Student: Which surface of the target does this nanobody cover?

Tutor: It covers a strand and a neighbouring helix on small ribosomal subunit protein uS5 from Magnetococcus marinus. All the structures and binding outcomes here are predictions from modelled complexes, not measurements.

Student: The target sequence is: MSQREKKNQEAVYESESEFIEKLVAIKRTAKVVKGGSRFNFSAIVVVGDGKGSVGYGLGKAKEVPEAIRKATDQAQKQMIKVEIKDGRTIFHETIGRFGAGNVVLRPASAGTGIIAGGSMRPIFEAIGISDVLAKSTGTSNPHNLIKATFAALQNISPPKRVAAKRGLAAKNVRIRD

The starting binder is: EVQLVESGGGLVQPGGSLRLSCAASGFDFGIYSWAWYRQAPGKGRELVAGISFSGRIKYADSVKGRFTISRDNAKNTLYLQMNSLRPEDTAVYYCAAREGNSPFRAGEFDYWGQGTLVTVSS

Computed backbone of the complex, before any changes:
């Protein structure tokens, strides 16, 4: 018997690590090698801190658990930092491209939710965006869509970055501290 | 369709050991995150131990050093080795699973077993 259980849960935690991990895709591939065919797995994993840091990784291995471990490790080493408006959305419309992938992201009002295709949704969940409109064109390839989405996120220019361009040193961004 | 069946519960004296098993079927075991929860009479359900789809393990403070979670992908089975059992470990133990996601929040698990009773008393 399987049943869904809500909310018994206040006491426990992942106290040492605050990263969120999402499995985006698993794919089995065949490779012809000396002595016959071999099967490999590829995994795409997204990790984030729910506070504007997010990364993705691709892992390949003979076994699914190892492919996932490799993808997770790579994602953690390749994090980007994006400033999140009001802890829930992005500051402005942005566009990202990779290969045939074309992604448009738009801010959304509170309560809208994540309106995004399946390969993009884990990115927003991991980065901590709860309200966003995302559209993709040109490809359904998850790897290209993820890269295009990351490109779009990296194009976000919050008001704080504008102040930094006007000669405020990064060290002085925390002047009162 | 995921189906979870716990076993291995029973009566044991303080200081004793038990190994709980959770047999899983109907899915690819390696893409799920897993946890053991327990519920003592009159209390809420609490996390005991979890293992994420990426292999990250977490224990409740009350069981660290005494309990070990593990999984066997070939047998589609999750284990909880419980050593140095105490009367306060008495509870119904539940296996839980969710696809491709971590964090370990009880309200976030989609599949639960029926539970197996562990009683620790002299």
């Amino acid at each position: 018997m399987s049943q869904r259980e809500k909310k018994n849960q206040e006491a426990v935690y992942e106290s040492e690590s605050e990263f969120i991990e999402k499995l985006v895709a698993i794919k089995r591939t065949a490779k012809v090698v000396k002595g016959g065919s071999r099967f490999n797995f590829s995994a795409i994993v997204v990790v984030g801190d729910g506070k504007g840091s997010v990364g993705y990784g691709l892992g390949k291995a003979k076994e699914v658990p190892e492919a996932i471990r490799k993808a997770t490790d790579q994602a953690q080493k390749q994090m980007i930092k994006v400033e999140i408006k009001d802890g829930r959305t992005i500051f402005h419309e942005t566009i990202g491209r990779f290969g045939a992938g074309n992604v448009v992201l738009r801010p959304a009002s509170a309560g809208t939710g994540i309106i995004a295709g399946g390969s993009m949704r884990p990115i927003f969940e991991a980065i901590g965006i709860s309200d966003v409109l995302a559209k993709s064109t040109g490809t359904s390839n998850p790897h290209n869509l993820i890269k295009a989405t990351f490109a779009a996120l990296q194009n976000i220019s919050p008001p704080k970055r504008v102040a930094a361009k006007r000669g405020l040193a990064a060290k002085n961004v925390r002047i009162r501290d | 369709e995921v189906q979870l069946v716990e076993s291995g519960g029973g009566l044991v004296q303080p200081g004793g050991s038990l190994r709980l098993s959770c047999a899983a079927s109907g899915f690819d075991f390696g893409i799920y995150s897993w946890a053991w929860y327990r519920q003592a009479p009159g209390k809420g359900r609490e996390l005991v131990a979890g293992i994420s789809f990426s292999g990250r393990i977490k224990y409740a403070d009350s069981v660290k050093g005494r309990f070990t979670i593990s999984r066997d992908n070939a047998k589609n089975t999750l284990y909880l080795q419980m050593n140095s059992l105490r009367p306060e470990d008495t509870a119904v133990y539940y296996c839980a699973a969710r696809e491709g996601n971590s964090p370990f929040r009880a309200g976030e698990f989609d599949y639960w077993g029926q539970g197996t009773l562990v009683t620790v008393s002299s």

Numbering each chain sequentially, without an antibody scheme, where do they meet?

Tutor: In the binder's CDR3, Gly100 and Ser102 make backbone-to-backbone hydrogen bonds with target Leu23 and Glu21, while Asn101 hydrogen-bonds to target Lys22. In CDR2, Phe53 lies against target Glu21, Lys22, Leu23, Val45 and Ile68, and Ser52 and Ser54 hydrogen-bond to that same glutamate. Ile31 in CDR1 rests on target Leu23.

Student: Is mutating the binder's glycine 30 to aspartate and serine 54 to isoleucine neutral for binding?

Tutor: No, it's predicted to be detrimental. Binder Gly30 only grazes target Ile68, while Ser54 bonds to target Glu21 and touches Thr72. Isoleucine cannot make that side-chain hydrogen bond, but the variant has no reliable pose, and neither mutation can be blamed alone. The starting design stays.

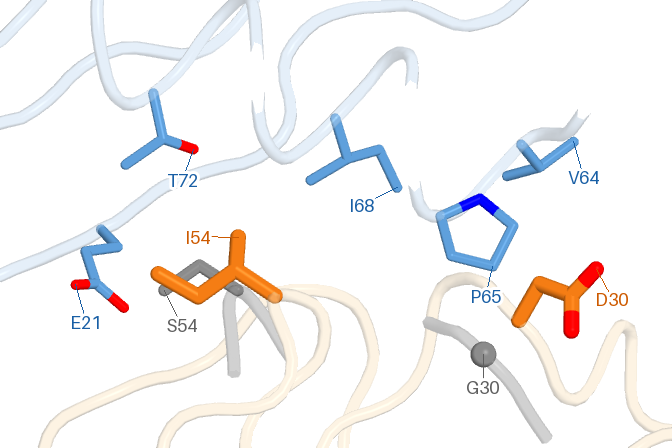
Glycine 30 to aspartate and serine 54 to isoleucine, with old side chains gray, new ones orange, and target Glu21, Val64, Pro65, Ile68 and Thr72 blue. These views use one predicted model apiece and draw its polar contacts as dashes; the description keeps to bonds found in a majority of the models.

Student: What verdict would you give glycine 100 to tyrosine with asparagine 101 to glutamate?

Tutor: Unfavourable; predicted binding goes down, so neither is kept. The original CDR3 residues hydrogen-bond to target Leu23 and Lys22, and the variant cannot be placed with confidence. A ring may crowd the backbone pairing, though the two mutations' effects aren't separated.

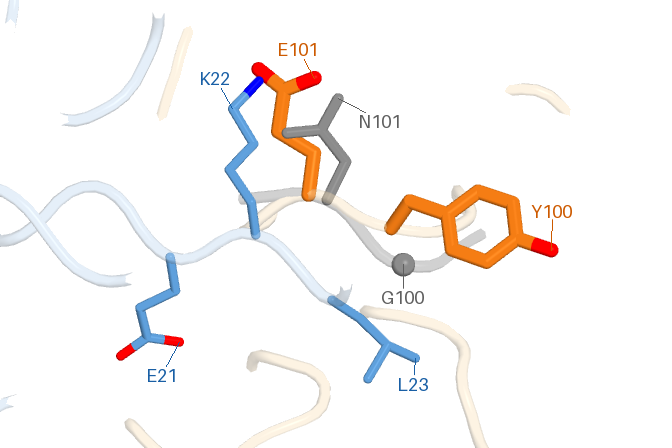
Glycine 100 to tyrosine and asparagine 101 to glutamate near target Glu21, Lys22 and Leu23, with the old binder overlaid on the new pose.

Student: If you tried serine 102 to arginine, what would you anticipate?

Tutor: A decline in predicted binding. Binder Ser102 holds the backbone of target Glu21 through both its own backbone and its hydroxyl. With arginine the pose is uncertain, perhaps because a long side chain cannot replace that short-range bond. Serine stays.

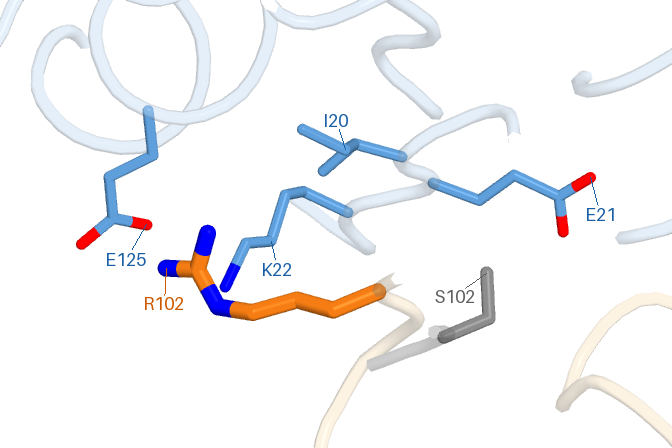
Serine 102 to arginine, with target Ile20, Glu21, Lys22 and Glu125.

Student: Is serine 54 to isoleucine with proline 103 to arginine a neutral change?

Tutor: No, it's predicted to be highly beneficial, and this becomes the best design so far. Binder Ile54 trades the hydrogen bond to target Glu21 for packing and still touches Thr72. In CDR3, Arg103 reaches target Ile20, where proline has no steady contact. The binder shifts, its Ser102 gaining a hydrogen bond to target Glu21 while its Ser52 and Asn101 lose theirs. This variant alone cannot divide the credit.

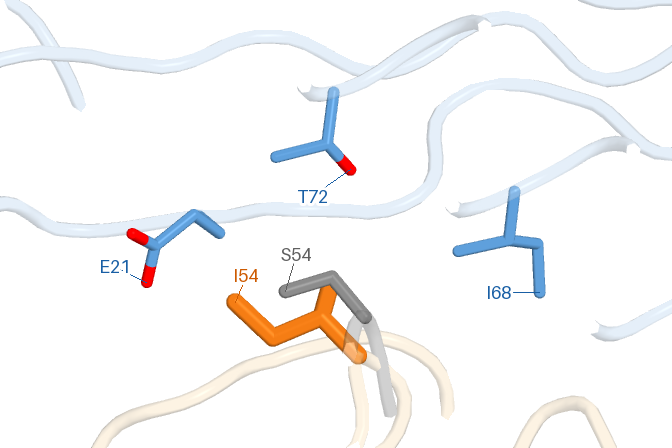
Serine 54 to isoleucine, with target Glu21, Ile68 and Thr72.

Student: On that new background, what's your verdict on glycine 100 to methionine?

Tutor: Very unfavourable; computed binding falls sharply, so glycine stays. Its backbone pairs with target Leu23, whereas methionine leaves no dependable pose. I infer that this close approach leaves little room for a side chain.

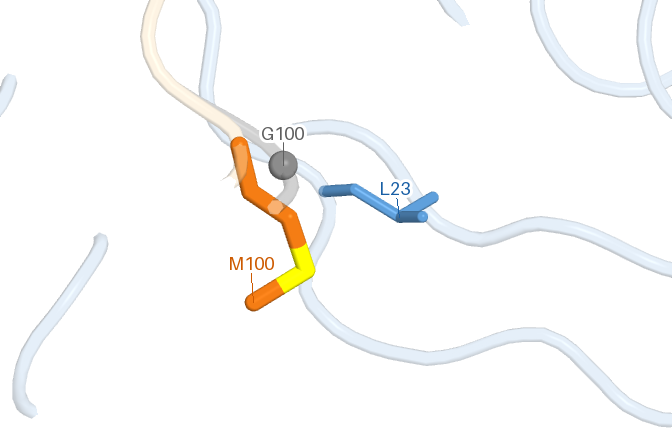
Glycine 100 to methionine, with target Leu23.

Student: What would you expect from returning isoleucine 54 to serine?

Tutor: Essentially no predicted change, so Ile54 stays. Serine regains its hydrogen bond to target Glu21, and the shifted binder's Arg56 and Lys58 bond to the target backbone. This points to proline 103 to arginine as the main source of the earlier gain. Yet binder Arg103 loses target Ile20 here, so removing proline's backbone constraint may matter more than that contact.

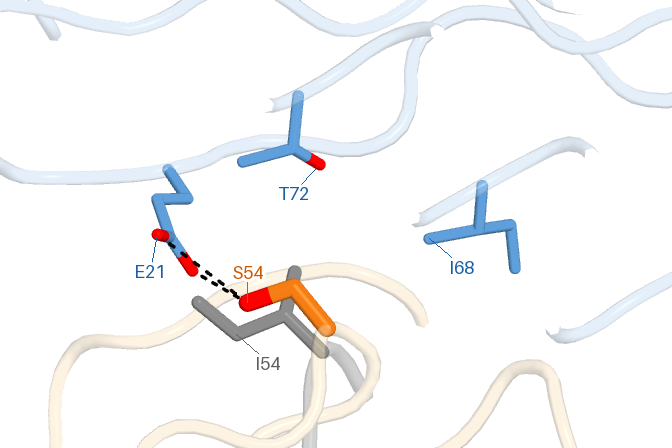
Isoleucine 54 to serine, with target Glu21, Ile68 and Thr72.

Student: Is glycine 30 to aspartate neutral by itself?

Tutor: No, it's beneficial in the model, and is carried forward. Binder Gly30 merely brushes target Val64 and Ile68; after a shift, Asp30 sits against Val64 and Pro65 on that helix. The added CDR1 packing plausibly helps. Since Asp30 and Ile54 together fare worse while Pro103 is present, the background evidently matters.

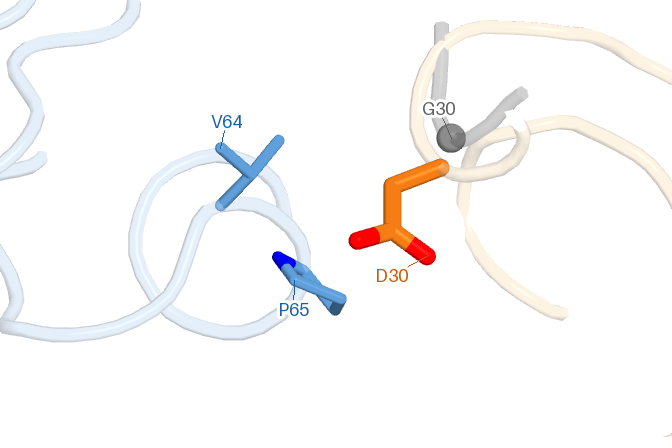
Glycine 30 to aspartate, with target Val64 and Pro65.

Student: How would you judge lysine 58 to arginine?

Tutor: Neutral; predicted binding is flat, and lysine stays. In CDR2, Lys58 hardly reaches target Glu18, while arginine forms salt bridges with target Glu16 and Glu18 and leans on Tyr13. Exposed salt bridges often barely repay the cost of shedding water, which may apply here.

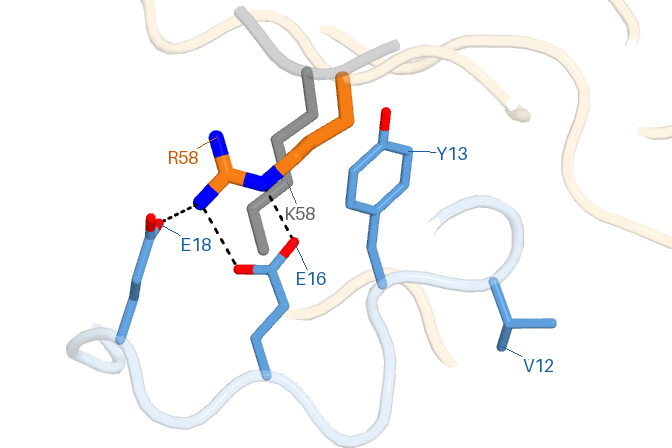
Lysine 58 to arginine, with target Val12, Tyr13, Glu16 and Glu18.

Student: What would you anticipate from arginine 98 to isoleucine plus asparagine 101 to lysine?

Tutor: A predicted decline, so both are dropped. Binder position 98 has no steady target contact either way. Asn101 lightly touches target Ile20, Glu21 and Lys22, and its replacement puts a positive charge beside that lysine. Repulsion is plausible, but the pose also moves and Ile98 could contribute.

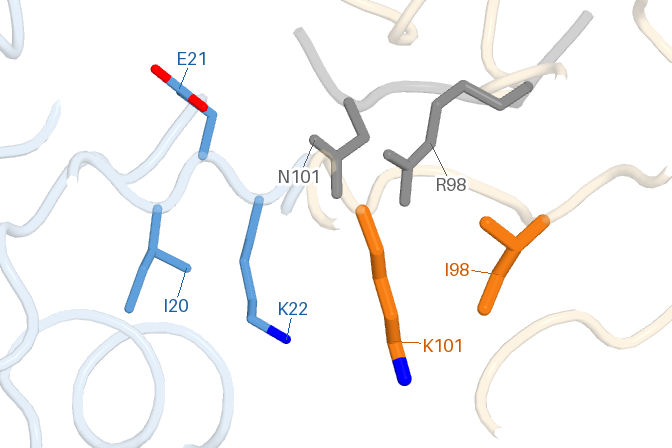
Arginine 98 to isoleucine and asparagine 101 to lysine, with target Ile20, Glu21 and Lys22.

Student: Is alanine 106 to leucine neutral as far as binding goes?

Tutor: Yes, neutral by prediction, and alanine stays. Neither side chain steadily engages the target from this CDR3 position. As the pose shifts, binder Arg56 bonds to the backbone of target Glu14 and Ser15, while binder Ile54 leaves target Thr72.

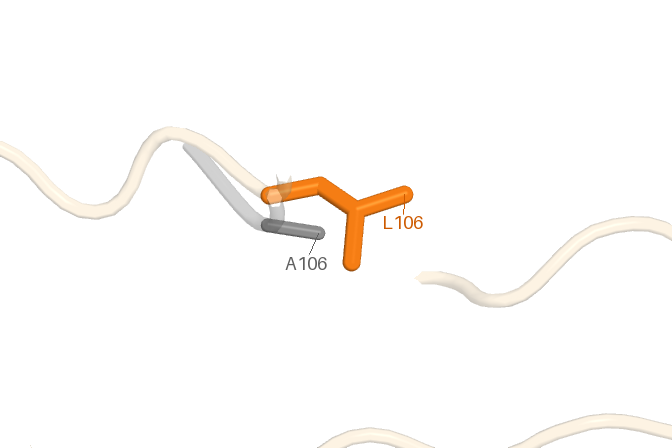
Alanine 106 to leucine, with the old binder overlaid on the new pose and no target residue close enough to draw.

Student: What verdict does serine 102 to tyrosine get?

Tutor: Strongly unfavourable; modelled binding drops a long way. Binder Ser102 now hydrogen-bonds to both the backbone and side chain of target Glu21, and tyrosine gives no trustworthy pose. As with arginine, bulk probably disrupts a snug site. Serine is retained.

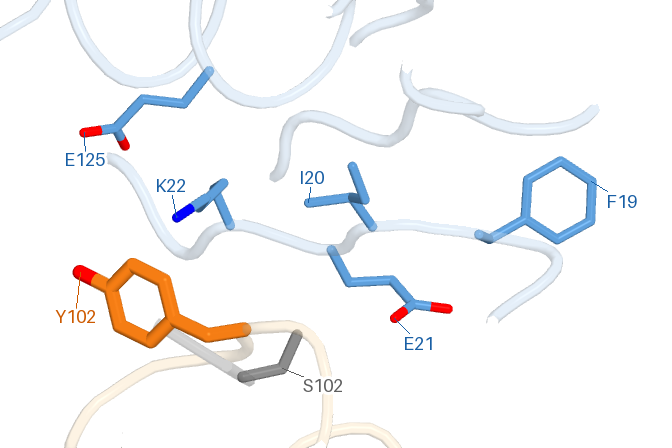
Serine 102 to tyrosine, with target Phe19, Ile20, Glu21, Lys22 and Glu125.

Student: If you tried arginine 98 to glutamine, what would follow?

Tutor: A predicted improvement, making this the best design so far. Neither residue holds a steady contact with the target. The binder resettles, its Asn101 meeting target Lys22 and its Ile54 leaving target Thr72. These contacts don't clearly explain the gain; an indirect effect on CDR3 shape is possible.

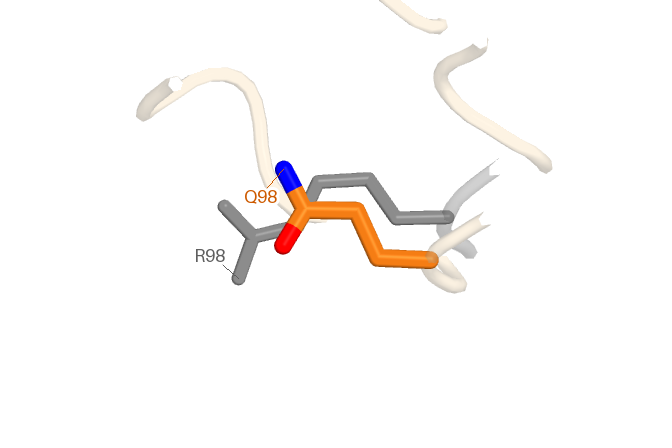
Arginine 98 to glutamine, with no target residue close enough to draw.

Student: Is isoleucine 57 to threonine with asparagine 101 to tyrosine neutral?

Tutor: No, it's predicted to be severely detrimental, and neither is kept. Binder Ile57 has no stable target contact, whereas Asn101 rests against target Lys22. The variant's placement is unreliable. The ring might crowd the strand, but threonine could also disturb CDR2.

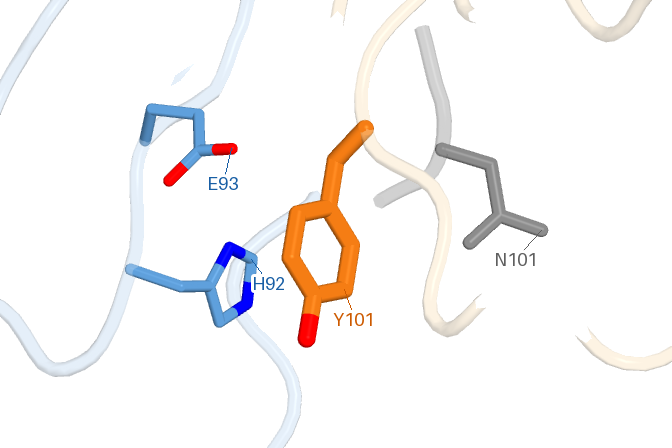
Asparagine 101 to tyrosine near target His92 and Glu93, with the old binder overlaid on the new pose.

Student: What's the verdict on aspartate 30 to asparagine?

Tutor: Neutral; computed binding is level, so aspartate stays. Both side chains lie against target Val64 and Pro65, suggesting that shape matters more than charge here. A new salt bridge from binder Arg56 to target Glu14 brings no evident benefit.

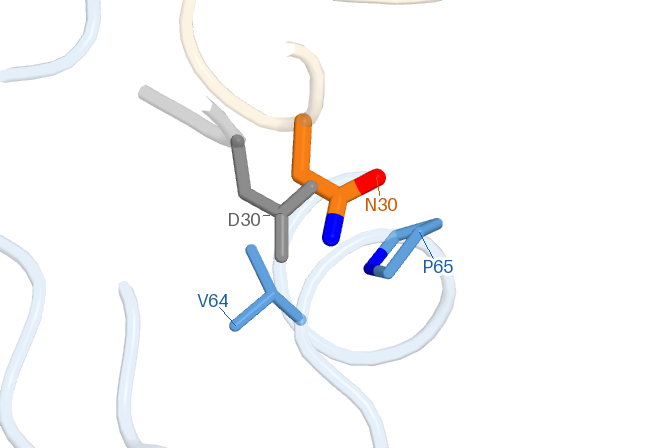
Aspartate 30 to asparagine, with target Val64 and Pro65.

Student: What outcome would you expect for arginine 56 to asparagine?

Tutor: Essentially no change in predicted binding. Binder Arg56 forms a salt bridge with target Glu21, while asparagine finds no steady partner. Binder Lys58 gains a bridge to target Glu18, possibly compensating. Arginine stays, though it seems dispensable.

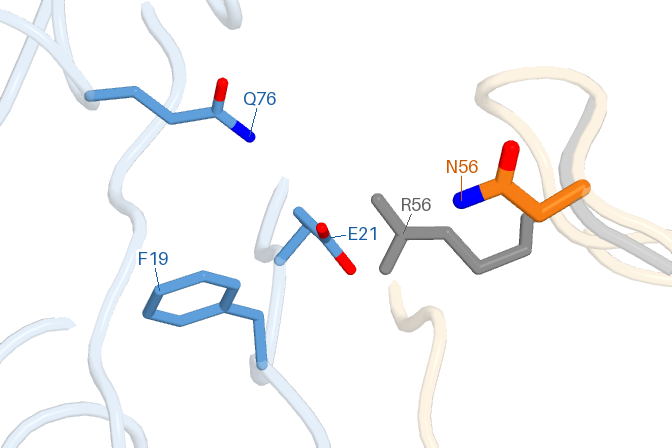
Arginine 56 to asparagine, with target Phe19, Glu21 and Gln76.

Student: Are asparagine 101 to tryptophan and arginine 103 to tryptophan neutral together?

Tutor: No, they're very detrimental in the prediction, and both are discarded. Binder Asn101 and Arg103 touch target Lys22 and Ile20 respectively. The mutations remove Arg103's positive charge from beside that lysine, yet no convincing pose emerges. Two large rings may overfill this stretch, though either could be responsible.

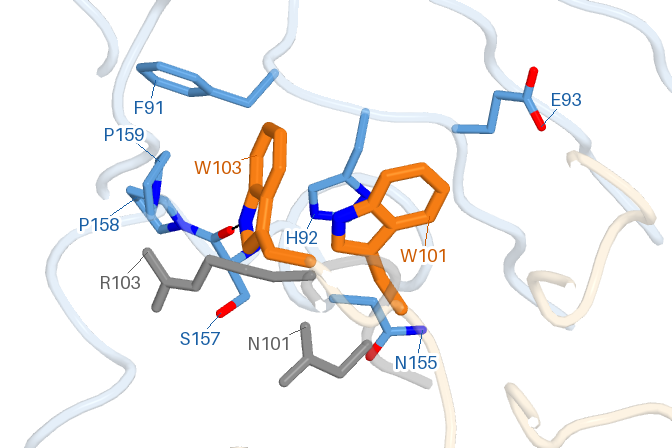
Asparagine 101 and arginine 103 to tryptophan near target Phe91, His92, Glu93 and Pro158, with the old binder overlaid on the new pose.

Student: How would you judge asparagine 101 to glutamate alone?

Tutor: Slightly unfavourable; predicted binding dips, so asparagine stays. Glutamate turns the packing against target Lys22 into a salt bridge, but also approaches target Glu125. That repulsion may just outweigh the attraction.

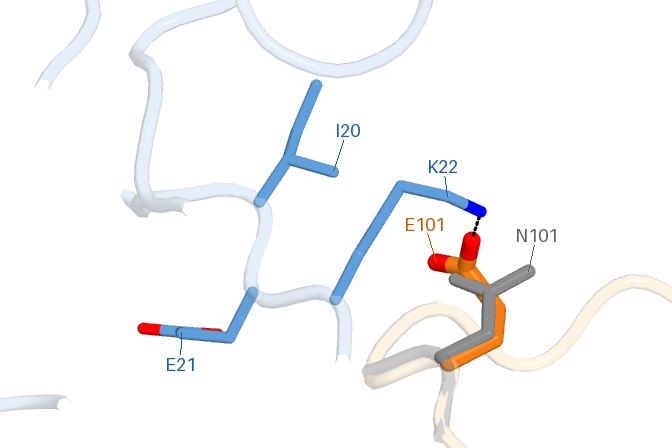
Asparagine 101 to glutamate, with target Ile20, Glu21 and Lys22.

Student: Which design ranks best overall?

Tutor: The one combining glycine 30 to aspartate, serine 54 to isoleucine, arginine 98 to glutamine and proline 103 to arginine. Its predicted binding is far better than the starting design's, and its interface is modelled with confidence.

Its sequence is: EVQLVESGGGLVQPGGSLRLSCAASGFDFDIYSWAWYRQAPGKGRELVAGISFIGRIKYADSVKGRFTISRDNAKNTLYLQMNSLRPEDTAVYYCAAQEGNSRFRAGEFDYWGQGTLVTVSS

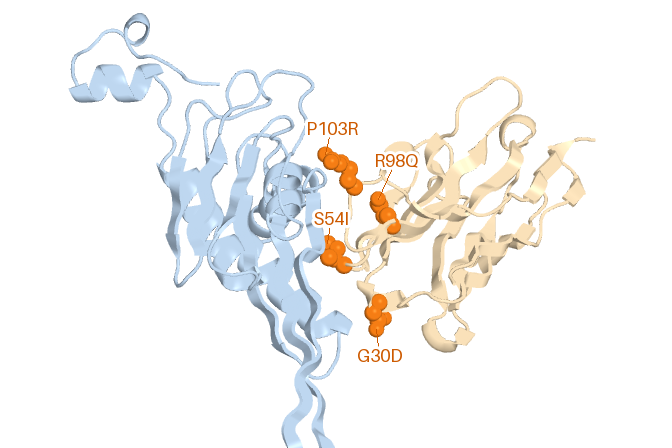
The whole final complex, with the target pale blue, the binder pale orange, and side chains that differ from the start as orange spheres.

Student: So what does this target want from a binder?

Tutor: The predictions favor a CDR3 that pairs its backbone with target Glu21 and Leu23, using glycine at 100, a modest neutral residue like asparagine at 101, and serine at 102. They prefer arginine over proline at binder position 103, and glutamine over arginine at 98, perhaps for loop shape.

Binder Ile31 and Phe53 supply hydrophobic packing around target Leu23, though no variant tests them. Aspartate or asparagine at binder position 30 suits target Val64 and Pro65. Binder positions 54, 56, 58 and 106 tolerate the single mutations tried, and extra peripheral salt bridges offer little.

The predictions argue against bulky side chains at binder positions 100 and 102. More tentatively, they discourage large rings or either charge at 101, where the target presents both Lys22 and Glu125.